Engineer: The target is a MoaD family protein from Eggerthellaceae: MLVKFFATYRQIAGCKSCDVPAPQDVLALMEELSKRWPEFRNLILNEDGTDKGDDVIIMVNGRHIEHLEGVATPLTEQDYVAVTPLVAGG

The starting nanobody, numbered sequentially along its chain, is: QVQLQESGGGLVQPGGSLRLSCAASGLTIRYYLGSWYRQAPGKERELVATTGNPFAPSQYADSVKGRFTISRDNAKNTVSLQMNSLKPEDTAVYYCNLRFLGRRSSDDYWGQGTQVTVSS

Analyst: All structures and outcomes here are computed predictions, not measurements.

Engineer: What does the first step, R to N at position 30 in the binder's CDR1, do?

Analyst: Predicted affinity decreases. R30 forms a salt bridge with target D25 and rests against target L27. The shorter, neutral asparagine loses the bridge and only grazes L27, which probably explains the drop. The starting design remains the parent sequence, which changes only when a replacement improves on it.

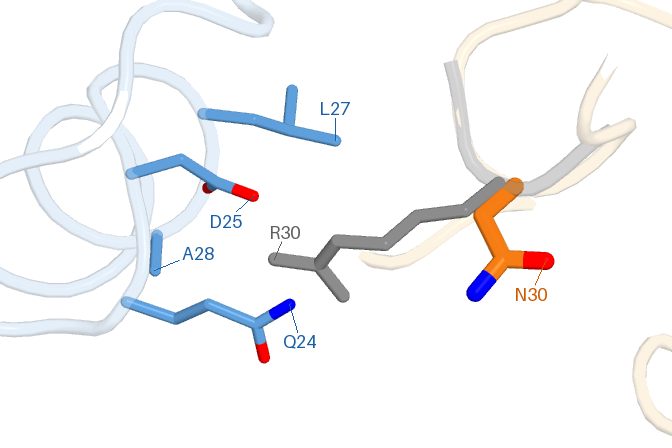
R to N at position 30, with the old side chain gray, the new one orange, and target residues including D25 and L27 blue. Throughout, dashed lines are the polar contacts of just the one model drawn; only those that persist from model to model count as bonds in the text.

Engineer: And L to M at position 101, in CDR3?

Analyst: It ranks better and becomes the parent sequence. The backbone hydrogen bond with target D51 stays, while packing shifts from target L27 and T50 to G49. Unbranched methionine may fit this loop more easily.

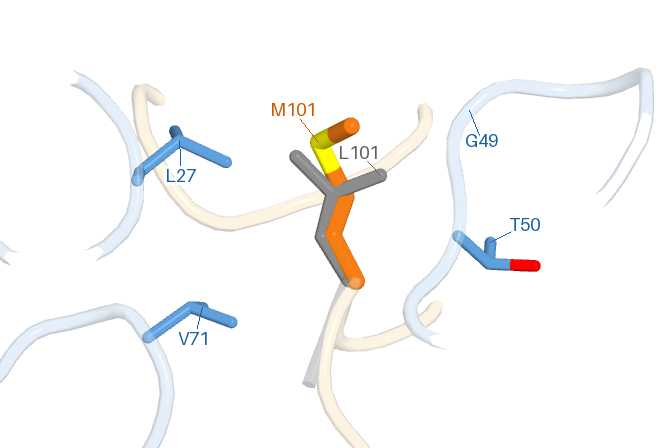
L to M at position 101, near target L27, G49 and T50.

Engineer: What about P to L at position 54, in CDR2?

Analyst: This design is a poorer predicted binder. Both residues lie against target E31, and the contacts do not explain the decline.

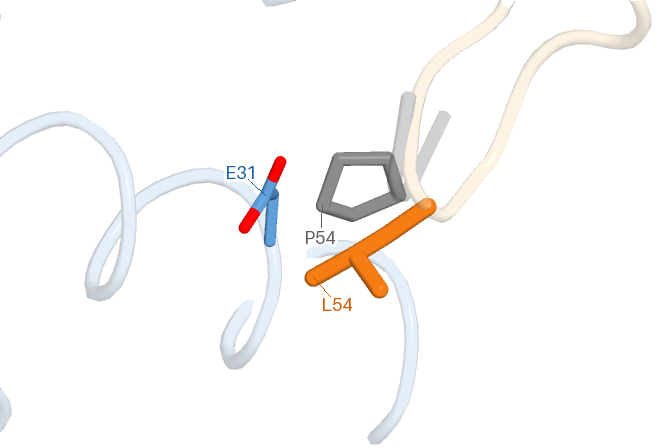
P to L at position 54, beside target E31.

Engineer: Next door, F to A at position 55?

Analyst: It is predicted to bind more weakly. F55 nestles against target L27, M30, E31, L45 and G49. Alanine keeps only the backbone hydrogen bond to target R41, so the likely cost is uncovering a largely hydrophobic patch.

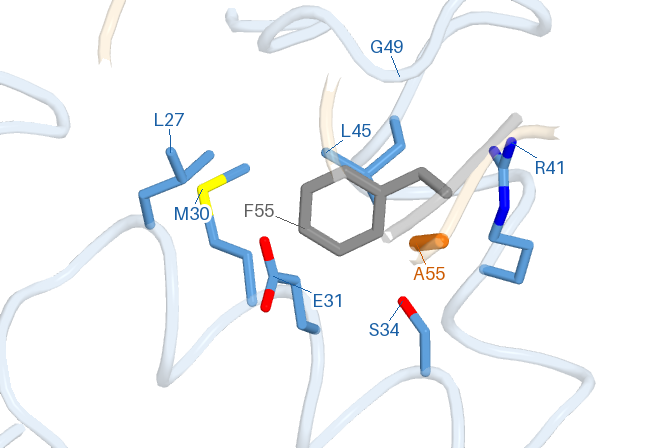
F to A at position 55, with target L27, M30, R41 and L45.

Engineer: How does Y to V at position 31, in CDR1, fare?

Analyst: It ranks far worse. Y31 hydrogen bonds to target D25 and fits against D25, L27, V71 and A72. Valine lacks both the reach and the hydroxyl, a plausible cause, though this variant cannot be placed reliably on the target.

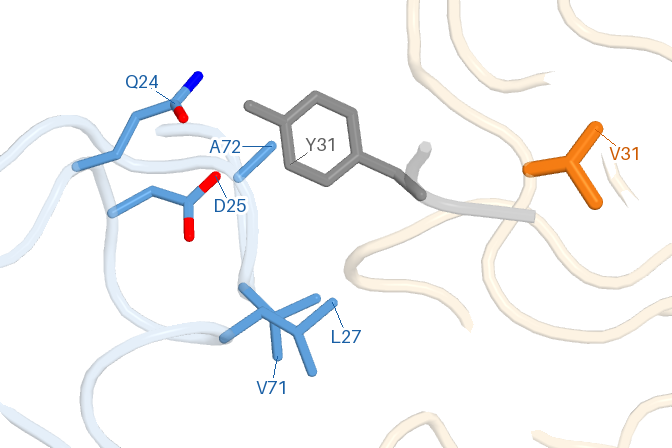
Y to V at position 31, with target D25, L27, V71 and A72.

Engineer: Also in CDR1, L to Y at position 33?

Analyst: Predicted affinity decreases sharply. Leucine touches target D48, whereas tyrosine touches T50 and hydrogen bonds to the target backbone at G49 and D51. Meanwhile, binder N53 and M101 lose their hydrogen bonds to that loop, suggesting that the larger ring disrupts a better arrangement.

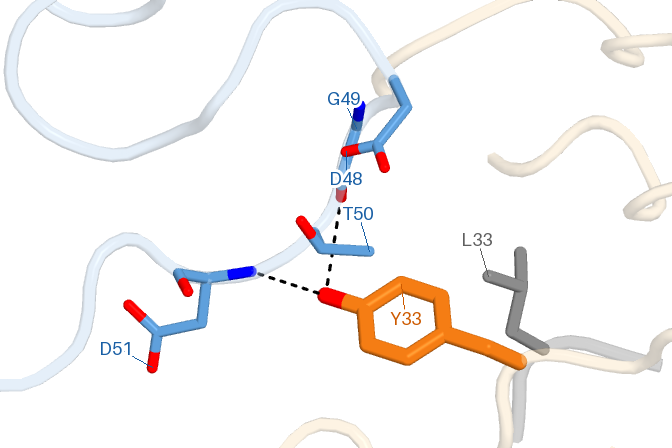
L to Y at position 33, along target D48 to D51.

Engineer: What happens with R to N at position 103, in CDR3?

Analyst: It is expected to be a weaker binder. Arginine makes a salt bridge with target E66 and a hydrogen bond to the backbone of target G53. Asparagine merely brushes target D51, so length and positive charge both seem useful.

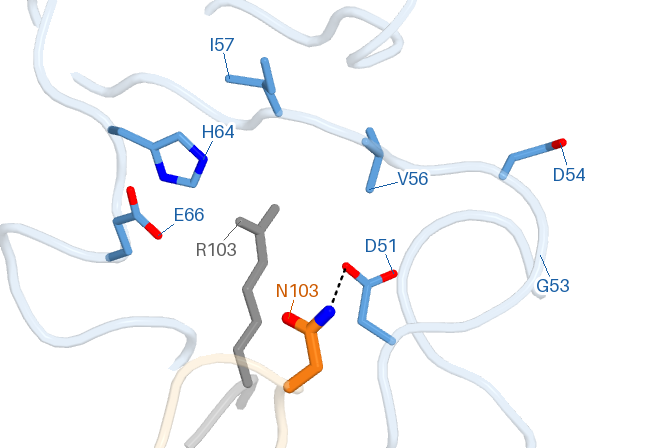
R to N at position 103, with target D51, G53 and E66.

Engineer: And F to Q at position 55?

Analyst: It ranks worse. Glutamine leaves the hydrophobic patch for target K35, and the backbone bond to target R41 disappears. Binder N53 gains a hydrogen bond to target E31, but this apparently cannot offset the losses.

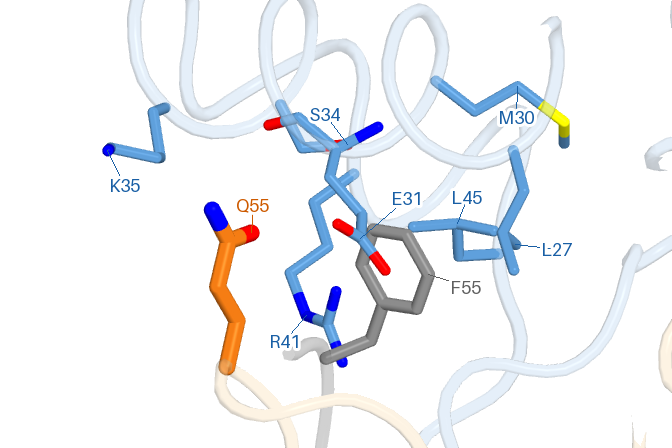
F to Q at position 55, with target E31, K35, R41 and L45.

Engineer: What does F to V at position 100, in CDR3, do?

Analyst: Predicted affinity decreases. The ring leans on target V71, while valine finds no lasting contact. Binder R103 also loses its salt bridge with target E66, so F100 may help position the loop.

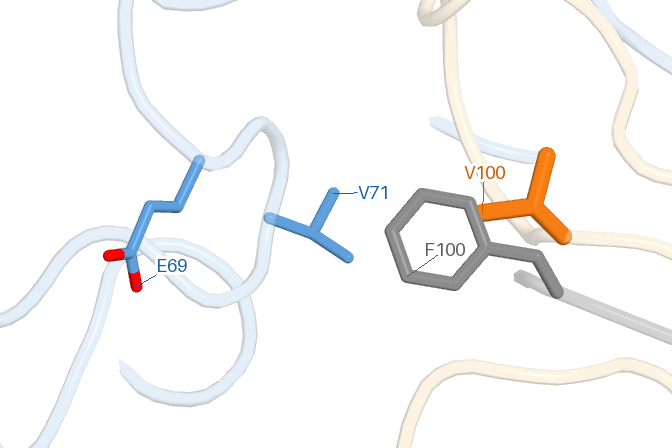
F to V at position 100, near target E69 and V71.

Engineer: How about R to A at position 30?

Analyst: It is a far poorer predicted binder. Like asparagine, alanine gives up the salt bridge with target D25 and scarcely reaches target L27. The contacts do not show why this replacement costs more.

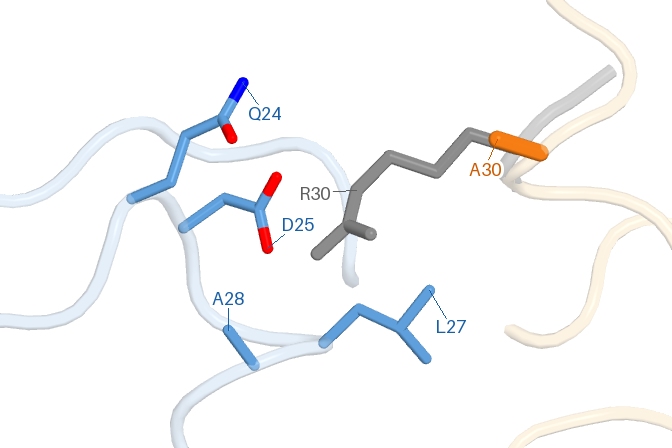
R to A at position 30, near target D25 and L27.

Engineer: And R to Y at position 104, in CDR3?

Analyst: It is predicted to bind more weakly. Arginine only skims target E66, whereas tyrosine settles against target H64 and E66. Binder R103 loses its own packing on E66, so the ring may be competing with its neighbor.

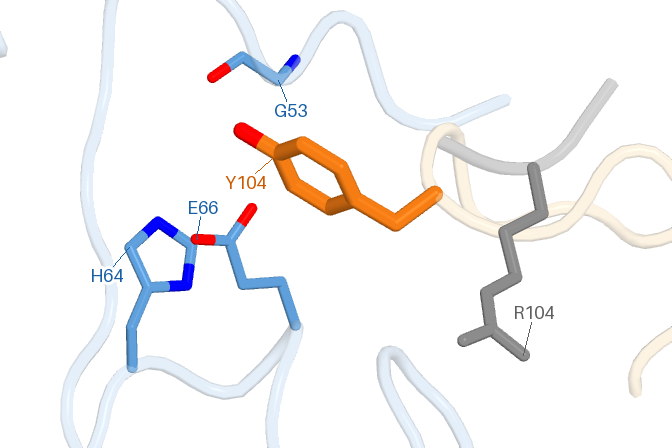
R to Y at position 104, with target H64 and E66.

Engineer: What about F to R at position 55?

Analyst: It ranks far worse, and no dependable bound arrangement emerges. A charged group is probably ill suited to the patch around target L27, M30 and L45. Alanine, glutamine and arginine together suggest that this position needs nonpolar bulk.

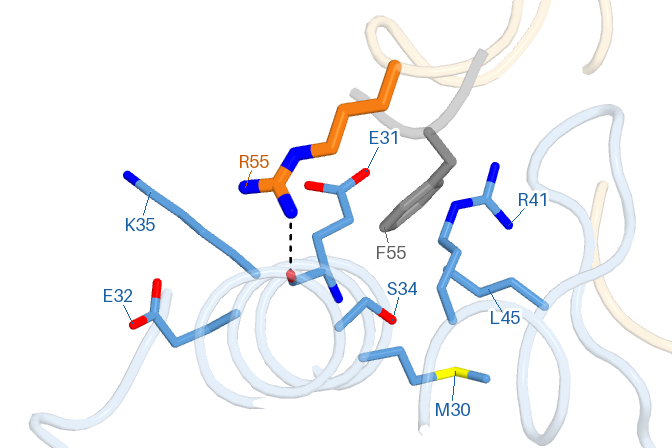
F to R at position 55, with target M30, E31, R41 and L45.

Engineer: How does N to G at position 53, in CDR2, fare?

Analyst: Predicted affinity increases, and this becomes the parent sequence, retaining M101. Asparagine hydrogen bonds to the backbone of target D48, and glycine now does so through its own backbone. Binder P54 gains contact with target L27 and G49, while F55 trades target L27 and M30 for S34. Removing the side chain may let CDR2 settle closer.

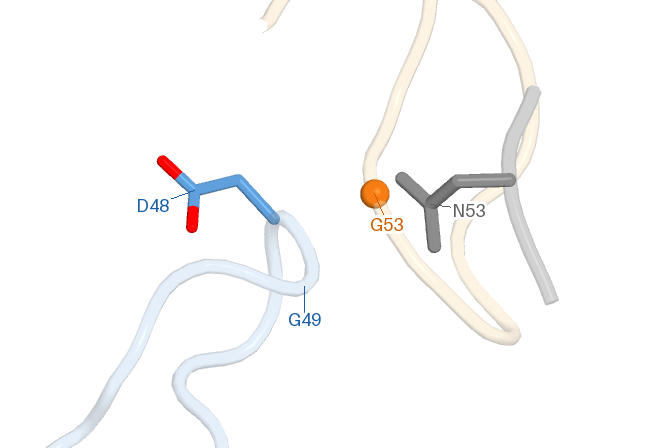
N to G at position 53, beside target D48 and G49.

Engineer: What if the next step restores the original residue, M to L at position 101?

Analyst: It ranks worse. In this setting, both residues touch target L27 and T50 and keep the backbone bond with D51. The preference for methionine holds, though those contacts do not explain it.

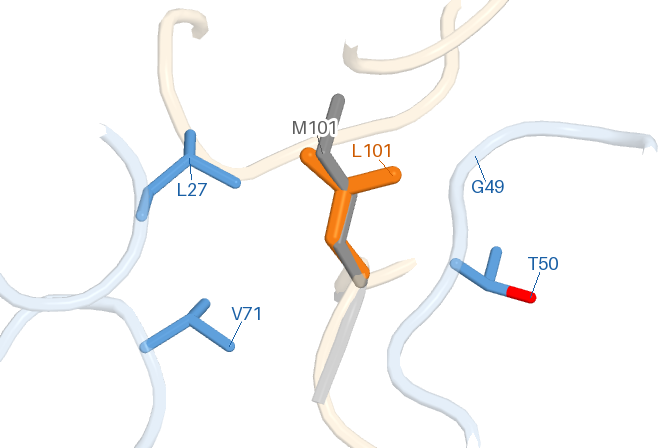
M to L at position 101, near target L27 and T50.

Engineer: And G to Y at position 102, in CDR3?

Analyst: It is expected to be a much weaker binder. Glycine hardly meets the target, while tyrosine presses on target D51, I65, E66, G70 and V71. However, binder Y31 and F100 both lose contact with V71, suggesting that the new ring crowds them out.

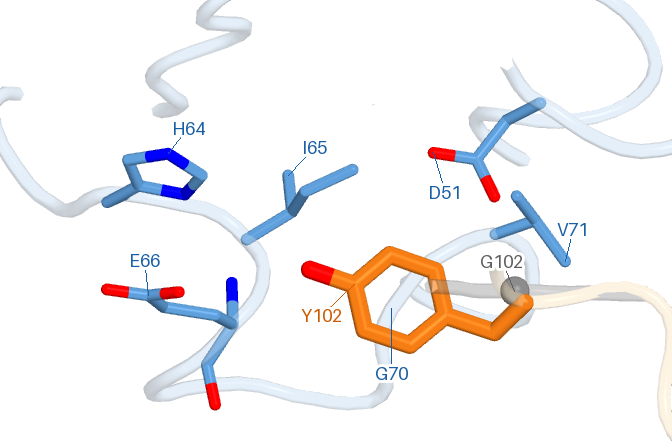
G to Y at position 102, with target D51, I65, E66 and V71.

Engineer: What does Y to D at position 31 do?

Analyst: Predicted affinity decreases steeply, and the binder's placement becomes uncertain. Aspartate removes the ring that covers target L27, V71 and A72, and its negative charge would probably repel target D25.

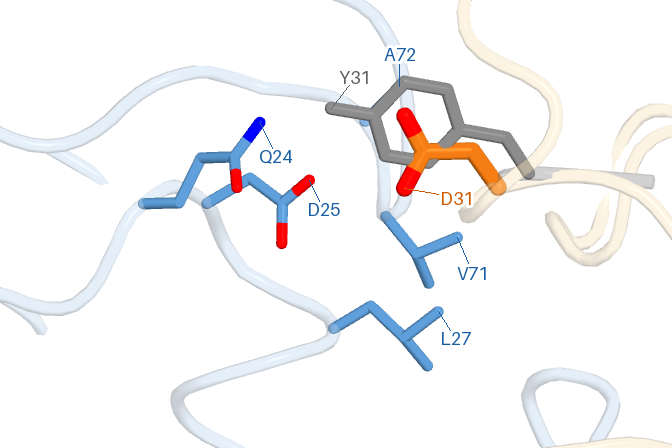
Y to D at position 31, with target D25, L27, V71 and A72.

Engineer: And P to L at position 54, on the current parent sequence?

Analyst: It is predicted to bind more tightly and is kept. Proline touches target L27, E31 and G49. Leucine packs against L27, M30, E31 and L45, and forms a backbone hydrogen bond with G49, plausibly using the amide hydrogen that proline lacks. The same replacement ranks worse alongside binder N53. Only position 53 differs between those two steps, so glycine there appears to let leucine reach the hydrophobic patch.

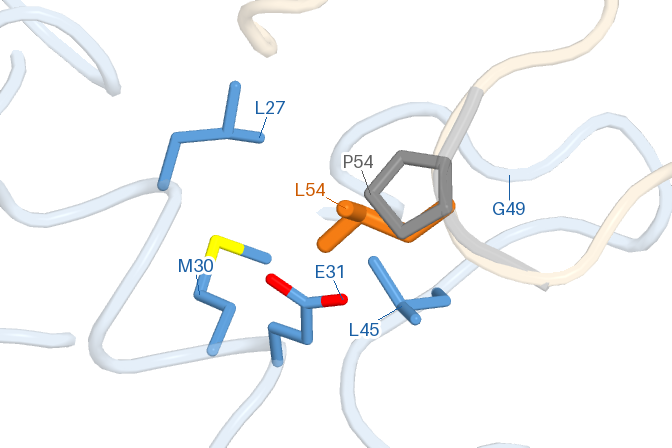
P to L at position 54, with target L27, M30, E31, L45 and G49.

Engineer: Which design is best overall?

Analyst: The one combining G53, L54 and M101, which ranks far better than the start and has a confidently predicted interface: QVQLQESGGGLVQPGGSLRLSCAASGLTIRYYLGSWYRQAPGKERELVATTGGLFAPSQYADSVKGRFTISRDNAKNTVSLQMNSLKPEDTAVYYCNLRFMGRRSSDDYWGQGTQVTVSS

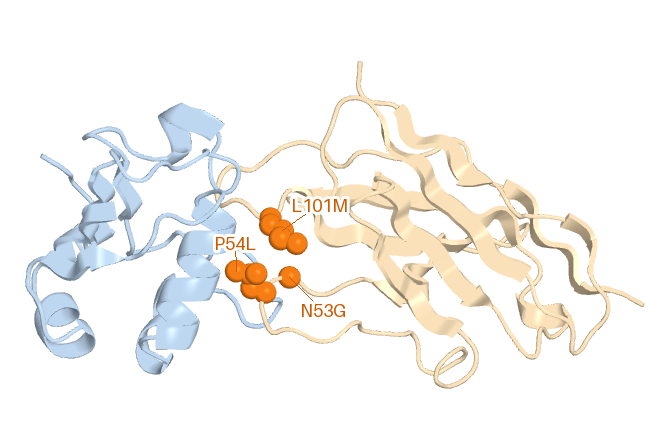
The whole final complex, with the target pale blue, the binder pale orange, and side chains that differ from the start as orange spheres.

Engineer: What does this target want from a binder?

Analyst: The predictions favor hydrophobic cover over target L27, M30 and L45, backbone hydrogen bonds along its D48 to D51 loop, and positive charges near its D25 and E66.

In the binder's CDR1, that means arginine at 30 and tyrosine at 31, with leucine preferred to tyrosine at 33. In CDR2, it means glycine at 53 paired with leucine at 54, followed by a large nonpolar ring at 55. In CDR3, the predictions favor aromatic F100, flexible M101, small G102, and arginines at 103 and 104.

They disfavor removing the charge at 30 or 103, shrinking the rings at 31, 55 or 100, and putting polar or charged residues at 55. They also disfavor tyrosine at 33, 102 or 104, where new contacts come at the expense of existing ones.